The target is the signal recognition particle 19 kDa protein from *Ignisphaera*, and the binder is a small helical protein of 93 residues.

Target sequence: MDAIMDVKILWMHYFDCSLPRRLGRKLPKHLCIERPKPDEILDACKEIGISCEYLENKKYPRIWYKLSGMILAHTAERKYQLLKKIAVIMLKRRRSKTST

Starting binder sequence: GVAEAEAELNAFFEETYREFAERLERNPGLDPDEAEFKFDNNFDLAMFRQLERLMETMSPEEQARFMEMMGRLQLRMHRAAYDAVEEFKRRNQ

Computed backbone of the complex, before any changes:
């Protein structure tokens, strides 16, 4: 049954250093991202080899304040392991950009 | 509509939270972080299913109300799961 539902929902706020855990951050402080961008998550998906799509909310910018944006990840991987892999890649890529 | 989707999501939240909390209480060896993520993902999928069902028929005003409702339920879910996991960790340390 779970294999048929191989979609994981990733909210941008899961990664966000500025939020406490009780308000939606899912990663520990050493793996969080300052002001994460959807493209960074999509790039990490490509590196992992999974299909991800970002659902834009540009029609509703006022709601963006309360909903951080959603990415659909097509994978059977457990969500927490996936989040950690994505965060590691995002942090690695940010470090590479600042060394240039 | 949006009101129907909210009622369904609230009922789903109550049912899945009860099951999640019961698993934590009855299984002291459970990994509470993985249990939390499973609970989160089940609820996120339910919300996505309602969004998918309603996306093409909602007016912009209805979309705004739906997204506001989703935000409220997410906050409720995050707090409830966090509190349950912290209680589990305190009880089993």
């Amino acid at each position: 049954m779970d294999a048929i539902m191989d979609v994981k929902i990733l909210w941008m706020h899961y990664f966000d250093c500025s939020l406490p855990r009780r308000l939606g951050r899912k990663l520990p402080k050493h793996l969080c991202i300052e002001r994460p961008k959807p493209d960074e998550i999509l790039d990490a998906c490509k590196e992992i080899g999974i299909s991800c799509e970002y659902l834009e909310n540009k029609k509703y910018p006022r709601i963006w304040y309360k909903l951080s944006g959603m990415i659909l990840a097509h994978t059977a991987e457990r969500k927490y392991q996936l989040l950690k892999k994505i965060a590691v890649i995002m942090l690695k890529r940010r470090r590479s950009k600042t060394s240039t | 509509g949006v009101a129907e989707a909210e009622a369904e999501l609230n009922a789903f939240f109550e049912e899945t939270y009860r099951e999640f909390a019961e698993r934590l209480e009855r299984n002291p060896g459970l990994d509470p972080d993985e249990a939390e993520f499973k609970f989160d993902n089940n609820f996120d999928l339910a919300m996505f299913r309602q969004l998918e069902r309603l996306m093409e028929t909602m007016s912009p005003e209805e979309q705004a109300r739906f997204m506001e409702m989703m935000g409220r339920l997410q906050l409720r879910m995050h707090r409830a799961a966090y509190d349950a996991v912290e209680e589990f960790k305190r009880r089993n340390q």

Every structure and every binding outcome below was computed, not measured, and any of them could turn out to be wrong.

The first mutant changed one residue on the binder's second helix, Phe37 to Met. In terms of binding the target, this mutation presumably made the binder far superior to the starting design. Phe37 had packed against the target's Lys26, Lys79, Tyr80 and Leu83. Met37 kept all four and added Tyr14, while the binder's neighboring Glu34 also came to rest on Tyr80. A likely reason is that methionine's flexible, greasy chain suits a surface that mixes aromatic rings with the long arms of lysines. Met37 was carried forward into the working design.

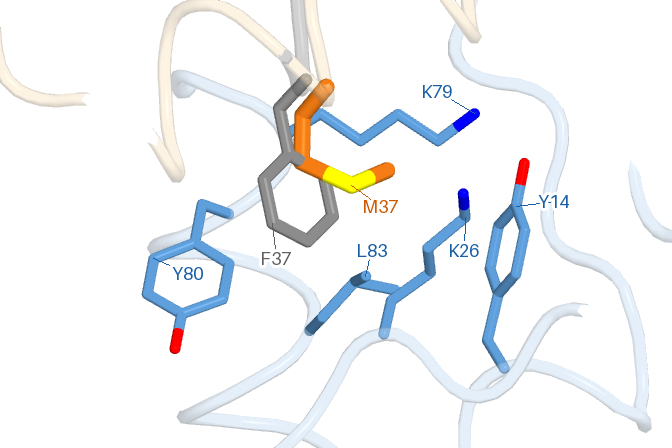
Phe37 to Met, with the old side chain in gray, the new one in orange and the target's Tyr14, Lys26, Lys79, Tyr80 and Leu83 in blue. These views use one predicted model apiece and draw its polar contacts as dashes; a bond that most other predictions lack is treated as absent in the text.

Next came Leu45 to Gly, also on helix 2. Introducing this mutation into the binder lowered its predicted affinity for the target by a wide margin. Leu45 had been packed against three aliphatic residues of the target, Ile4, Val7 and Ile9. Glycine, with no side chain, held none of them. The binder's Asn41 also lost its hydrogen bonds to the backbone of Val7 and Ile9, and new packing of Phe48 on Ile9 evidently did not compensate. The probable cause is the loss of a greasy side chain from a greasy patch. Leu45 stayed.

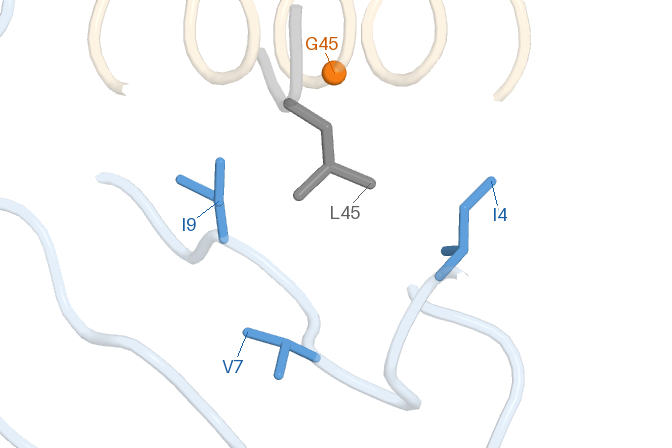
Leu45 to Gly, beside the target's Ile4, Val7 and Ile9.

The following mutant paired Arg49 to Gln on helix 2 with Leu75 to Tyr on helix 3. On this prediction, the two together would make binding no different from that of the working design. Neither original side chain did much: Arg49 packed on the target's Ile4, and Leu75 only grazed Leu23. Gln49 still brushed Ile4, and Tyr75 settled on nothing. Around them, the binder's His78 exchanged a hydrogen bond to the target's His13 for contacts with Arg22. With so little at stake at either position, a flat result is unsurprising. Neither mutation was kept.

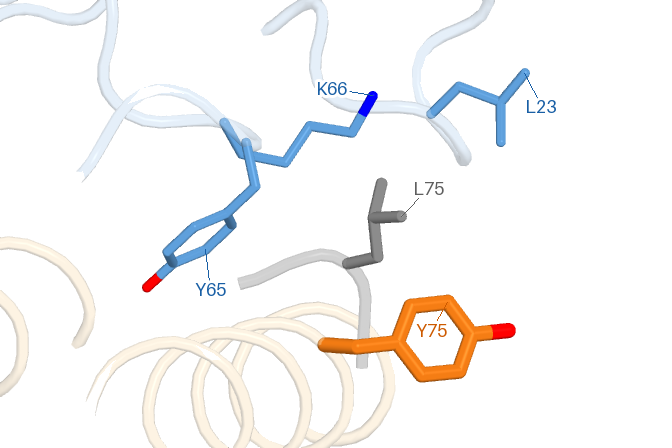
Leu75 to Tyr, near the target's Leu23, Tyr65 and Lys66.

Three helix 2 mutations then arrived together: Asp33 to Tyr, Glu36 to Arg and Asp40 to Leu. For this variant, the predicted strength of binding shrank greatly. In the working design, Asp33 packed on the target's Tyr80, Glu36 formed salt bridges with Arg21 and Lys26, and Asp40 packed on Tyr14 and hydrogen-bonded to it. The model could not place the mutant reliably, so its new contacts cannot be read. The charges offer a plausible reason, since three acids were removed and a positive arginine was put where Glu36 had faced two positive residues. The trio was dropped, with no way to divide the blame.

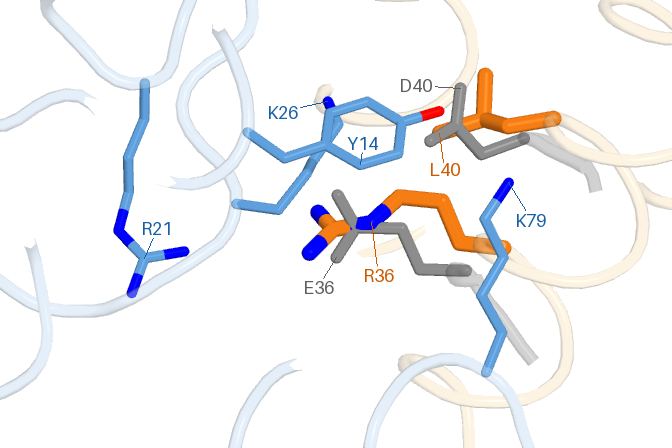
Glu36 to Arg and Asp40 to Leu, with the target's Tyr14, Arg21, Lys26 and Lys79.

Another trio followed: Glu36 to Tyr and Leu51 to Phe on helix 2, and His78 to Asp on helix 3. What this set did to binding, as computed, was weaken it severely. Tyr36 kept a hydrogen bond and some packing on the target's Lys26 but lost both salt bridges. Phe51 lost the contact Leu51 had made with Tyr60. Asp78 gained a salt bridge with Lys26 but gave up His13, Leu23 and Gly24. The whole binder also shifted, and Leu45 came away from Ile4 and Val7. One new salt bridge was probably poor payment for all that, though no single mutation can be held responsible. The working design was unchanged.

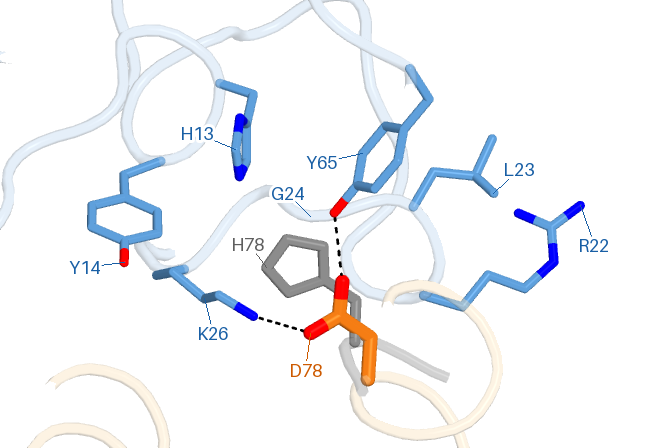
His78 to Asp, near the target's His13, Tyr14, Arg22, Leu23, Gly24, Lys26 and Tyr65.

Two histidines came next, Leu51 to His on helix 2 and Gln74 to His on helix 3. Now, when it came to this pair, predicted binding to the target got better. His51 still packed on the target's Tyr60, as Leu51 had. His74 kept Gln74's contact with Trp11 and added Trp64. Nearby, the binder's Glu52 formed a salt bridge with Lys58. An aromatic ring lying against two tryptophans is a sensible gain, but the mutations were tested only together. Both were carried forward.

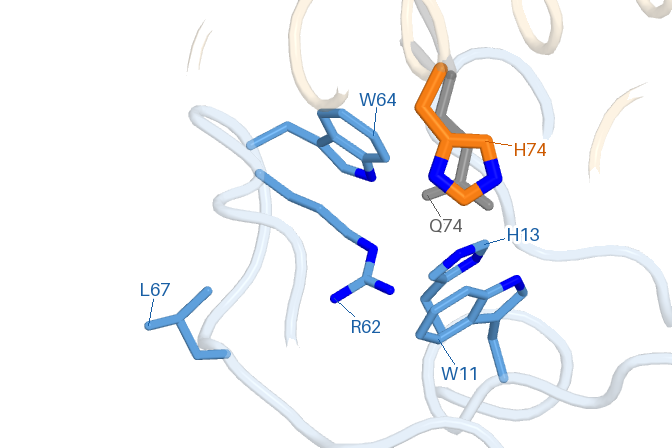
Gln74 to His, with the target's Trp11, His13, Arg62, Trp64 and Leu67.

Asp33 to Tyr was then tried alone. In terms of binding the target, it presumably made the binder inferior to the working design. Oddly, the contacts looked richer: Asp33 had packed on the target's Tyr80, while Tyr33 packed on both Tyr80 and Arg21. Contacts alone don't explain the drop. One possibility is that the acid's negative charge was useful near so many positive target residues. Asp33 stayed.

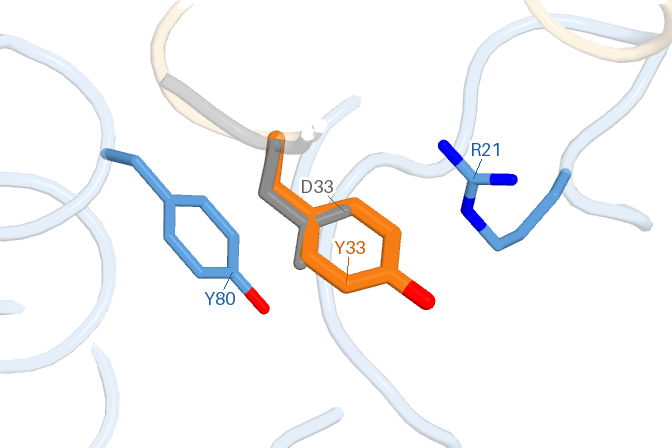
Asp33 to Tyr, with the target's Arg21 and Tyr80.

The next mutant combined Phe48 to Tyr and Met55 to Trp on helix 2 with Met70 to Gln on helix 3. Introducing these three mutations into the binder raised its predicted affinity for the target. The direct contacts hardly show why. Tyr48 kept Leu55 and Met70 of the target but let go of Lys58, Trp55 made no steady contact, and Gln70 lost the packing that Met70 of the binder had on Tyr60. Elsewhere, Glu68 of the binder came to pack on Ile63, and Leu75 on Leu23. The reason remains open, as does each mutation's share. All three were carried forward.

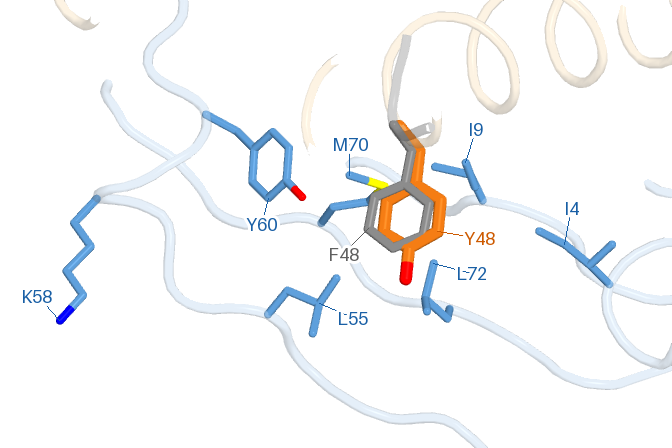
Phe48 to Tyr, surrounded by the target's Ile4, Ile9, Leu55, Lys58, Tyr60, Met70 and Leu72.

Glu36 to Lys and Arg49 to Met on helix 2 were then joined by Met67 to Trp on helix 3. On this prediction, the combination would make binding much weaker. Before the change, Glu36 bridged the target's Arg21 and Lys26, Met67 packed on Pro61, and Arg49 just touched Ile4. The mutant's placement was too uncertain to interpret. The likeliest problem is Lys36, a positive charge where the target is already positive, but the other two mutations cannot be cleared. None was kept.

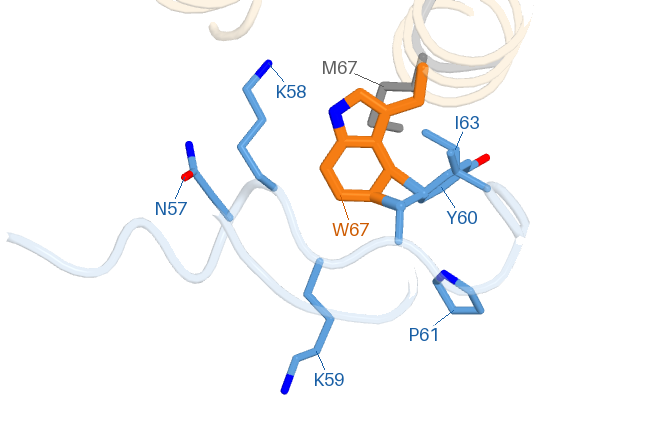
Met67 to Trp, near the target's Asn57, Lys58, Lys59, Tyr60, Pro61 and Ile63.

Asp40 to Ala and His51 to Asn, both on helix 2, made up the next mutant. For this variant, the computed strength of binding shrank. Asp40 had by now gathered salt bridges with the target's Lys26 and Lys79, besides its packing and hydrogen bond on Tyr14. Ala40 kept only a faint touch on Tyr14. Asn51 changed less, retaining the hydrogen bond to the backbone of Lys59 and the packing on Tyr60. Losing an acid between two lysines is the more obvious cost, though the pair was not separated. The working design stood.

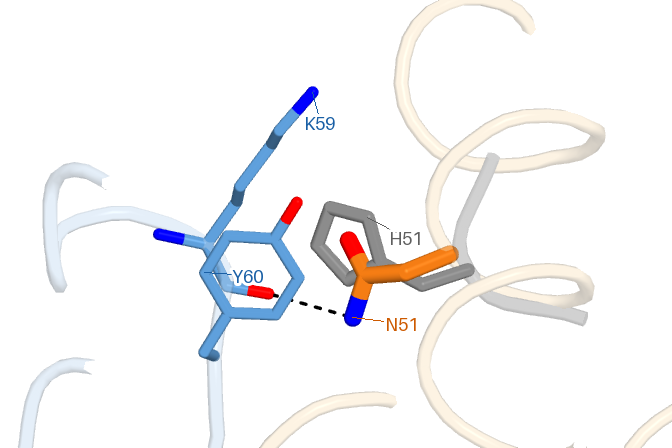
His51 to Asn, with the target's Lys59 and Tyr60.

Then came Arg49 to Leu on helix 2 with His78 to Asn on helix 3. What this pair did to binding, by the prediction, was weaken it. Residue 49 barely met the target's Ile4 before or after. His78 had packed on His13, Gly24 and Trp64 and hydrogen-bonded to Lys26; Asn78 kept the hydrogen bond and Gly24 only. Asparagine is smaller and has no ring to lay against the aromatic neighbors, which may account for the loss. Both mutations were set aside.

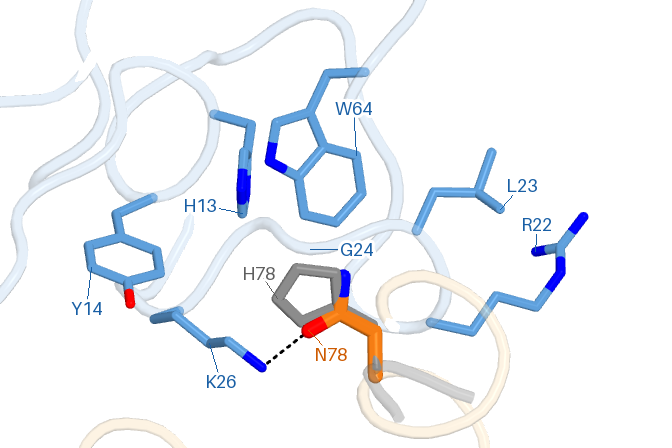
His78 to Asn, near the target's His13, Tyr14, Arg22, Leu23, Gly24, Lys26 and Trp64.

Glu34 to Ile on helix 2 was tested with Met67 to Arg on helix 3. Now, when it came to this pair, predicted binding to the target got far worse. Glu34 had packed on the target's Arg78 and Tyr80 and hydrogen-bonded to the backbone of Tyr80 and Gln81; Ile34 kept only Arg78. Met67 had packed on Pro61, whereas Arg67 sat close to the target's Arg62. Lost hydrogen bonds at one site and like charges at the other could both have contributed. Glu34 and Met67 remained.

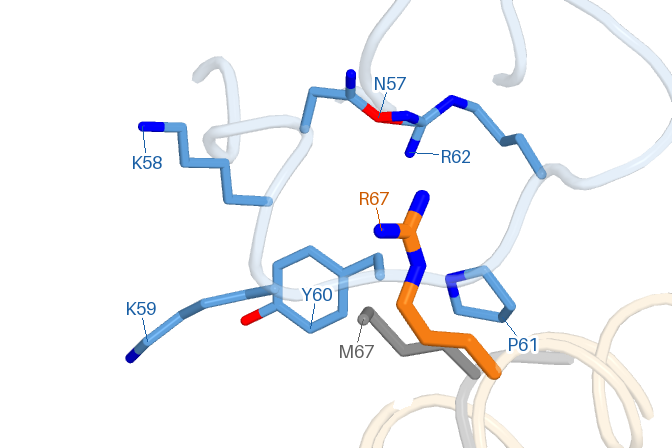
Met67 to Arg, near the target's Asn57, Lys58, Lys59, Tyr60, Pro61 and Arg62.

Glu36 to Gln on helix 2 and Glu68 to Ile on helix 3 followed. In terms of binding the target, the two presumably made the binder far inferior to the working design. Glutamine is nearly the same size as glutamate but uncharged, and Gln36 held neither salt bridge, only grazing the target's Lys26. Ile68 lost the packing Glu68 had on Ile63. The missing charge at position 36 is a reasonable suspect, but not a proven one. The working design kept both glutamates.

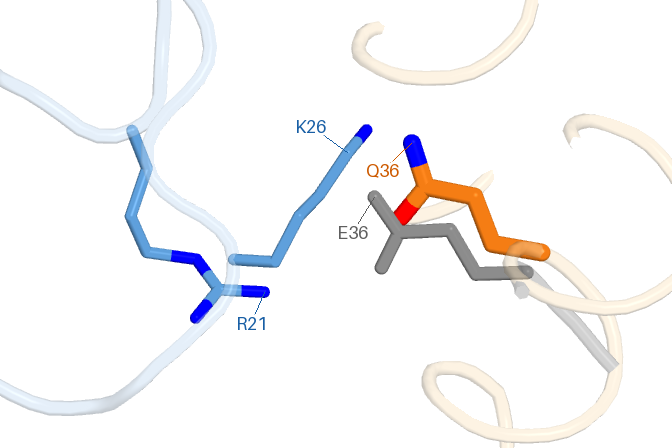
Glu36 to Gln, with the target's Arg21 and Lys26.

Asn41 to Gly, on helix 2, was a single mutation. Introducing it into the binder lowered its predicted affinity for the target dramatically. Asn41 had hydrogen-bonded to the backbone of the target's Val7 and Ile9 and to Lys79, and packed on Lys8 and Lys79. Gly41 merely touched Lys79. Without a side chain there was nothing left to make those polar contacts, which probably explains the fall. Asn41 stayed.

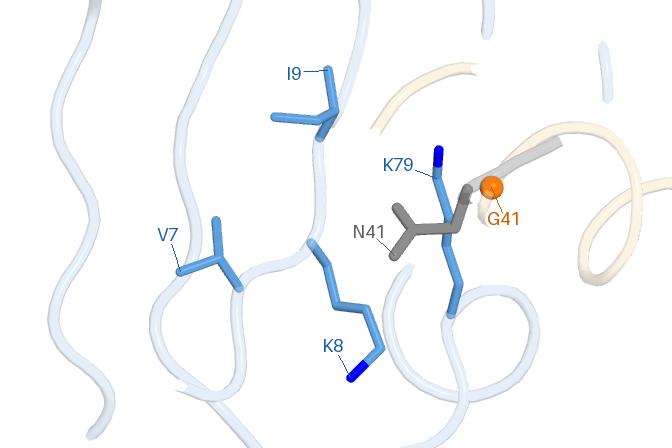
Asn41 to Gly, with the target's Val7, Lys8, Ile9 and Lys79.

Helix 2 then took three mutations at once: Glu36 to Tyr, Met37 to Phe and Asp40 to Arg. On this prediction, binding would be far weaker. Phe37 packed on the same five target residues as Met37, so its contacts offer no explanation. Tyr36 kept Lys26 but no salt bridge, and Arg40 lost its predecessor's bridges to Lys26 and Lys79, only brushing Trp11 and Tyr14. Swapping out two acids beside basic residues seems the likelier trouble. The trio was not adopted.

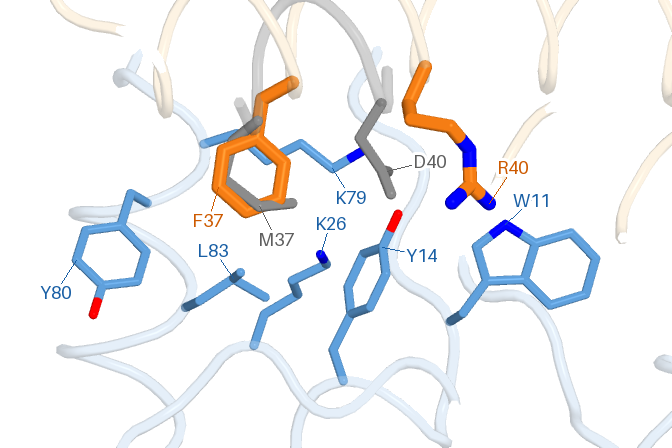
Met37 to Phe and Asp40 to Arg, with the target's Trp11, Tyr14, Lys26, Lys79, Tyr80 and Leu83.

Glu52 to Leu, near the far end of helix 2, was tried alone. For this variant, the predicted strength of binding shrank. Yet Leu52 packed on the target's Tyr60, which Glu52 had hardly touched, and the binder's His51 and Trp55 both gained Pro61. Against that, His74 lost a hydrogen bond to Arg62. More packing did not mean better binding here, perhaps because a negative charge was lost near the target's lysines. Glu52 stayed.

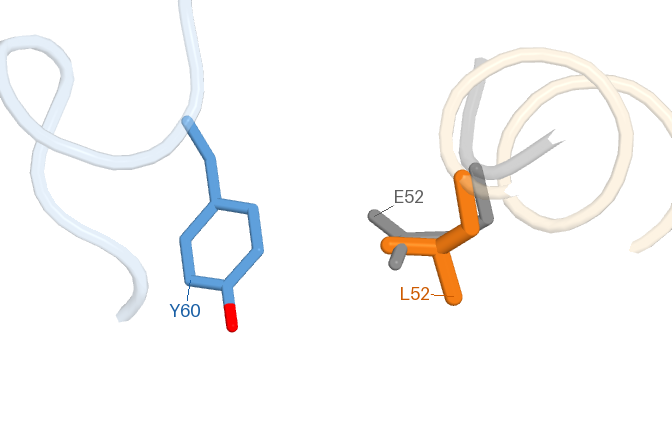
Glu52 to Leu, beside the target's Tyr60.

Tyr48 to Met and His51 to Arg on helix 2 were combined with Glu68 to Asp on helix 3. What these three did to binding, as modelled, was leave it about as it was. Met48 kept the target's Met70 but lost Leu55. Arg51 held on to the backbone of Lys59 and added a hydrogen bond to Tyr60. Asp68, one carbon shorter than glutamate, just reached Ile63. Small losses and gains may have balanced. The working design was left alone.

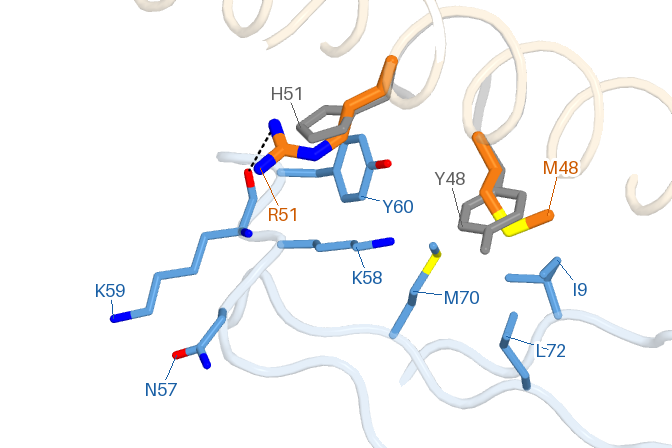
Tyr48 to Met and His51 to Arg, near the target's Ile9, Asn57, Lys58, Lys59, Tyr60, Met70 and Leu72.

The last mutant carried Glu34 to Asn and Glu36 to Arg on helix 2, and Leu75 to Lys on helix 3. Now, when it came to this trio, predicted binding to the target got much worse. Asn34 lost its hydrogen bonds to the backbone of Tyr80 and Gln81, Arg36 sat near the like-charged Lys26, and Lys75 lost Leu75's packing on Leu23 and Trp64. The binder shifted as well. Charge repulsion at position 36 is a fair inference, but all three changes may have hurt. None was kept.

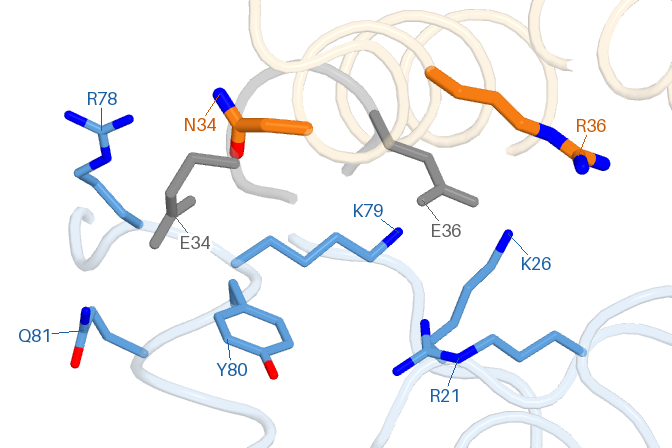
Glu34 to Asn and Glu36 to Arg, with the target's Arg21, Lys26, Arg78, Lys79, Tyr80 and Gln81.

The best design overall was therefore the working design as it stood after Phe48 to Tyr, Met55 to Trp and Met70 to Gln joined Met37, His51 and His74. It was predicted to bind far better than the starting design.

Final binder sequence: GVAEAEAELNAFFEETYREFAERLERNPGLDPDEAEMKFDNNFDLAMYRQHERLWETMSPEEQARFMEMQGRLHLRMHRAAYDAVEEFKRRNQ

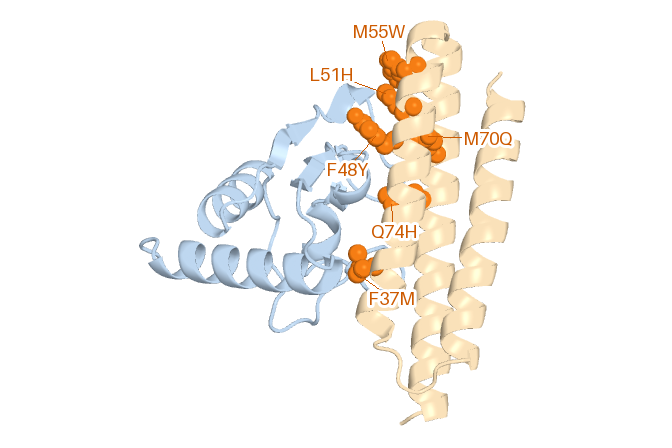
The whole final complex, with the target in pale blue, the binder in pale orange and the side chains that differ from the start as orange spheres.

What does this target want from a binder? Above all, the predictions favor a second helix that is greasy in a few places and acidic around them. The firmest lessons come from single mutations. Position 45 needs an aliphatic side chain such as leucine for the target's Ile4, Val7 and Ile9, and position 41 needs asparagine, or something that can make similar polar contacts; glycine failed at both. Position 37 favored methionine over phenylalanine. Asp33 and Glu52 were each better left acidic, even though their replacements packed on more of the target.

Glu36 faces Arg21 and Lys26, and every mutant that replaced it, whether with arginine, lysine, tyrosine or glutamine, was predicted to be far weaker. Other mutations were always present, so the case is strong but not isolated. The same caution applies to Asp40, between Lys26 and Lys79, and to Glu34, which reaches the backbone of Tyr80 and Gln81. Acids look best at all three.

On the third helix, histidine at 74 and 78 suits the aromatic surroundings of Trp11, His13 and Trp64, and Met67 is best left alone, although these results too came from combinations. Positions 48 and 51 seem more forgiving: methionine and arginine there, together with aspartate at 68, left the prediction level. What to avoid is positive charge facing the target's arginines and lysines, glycine where a side chain does the holding, and the assumption that more contact always means tighter binding.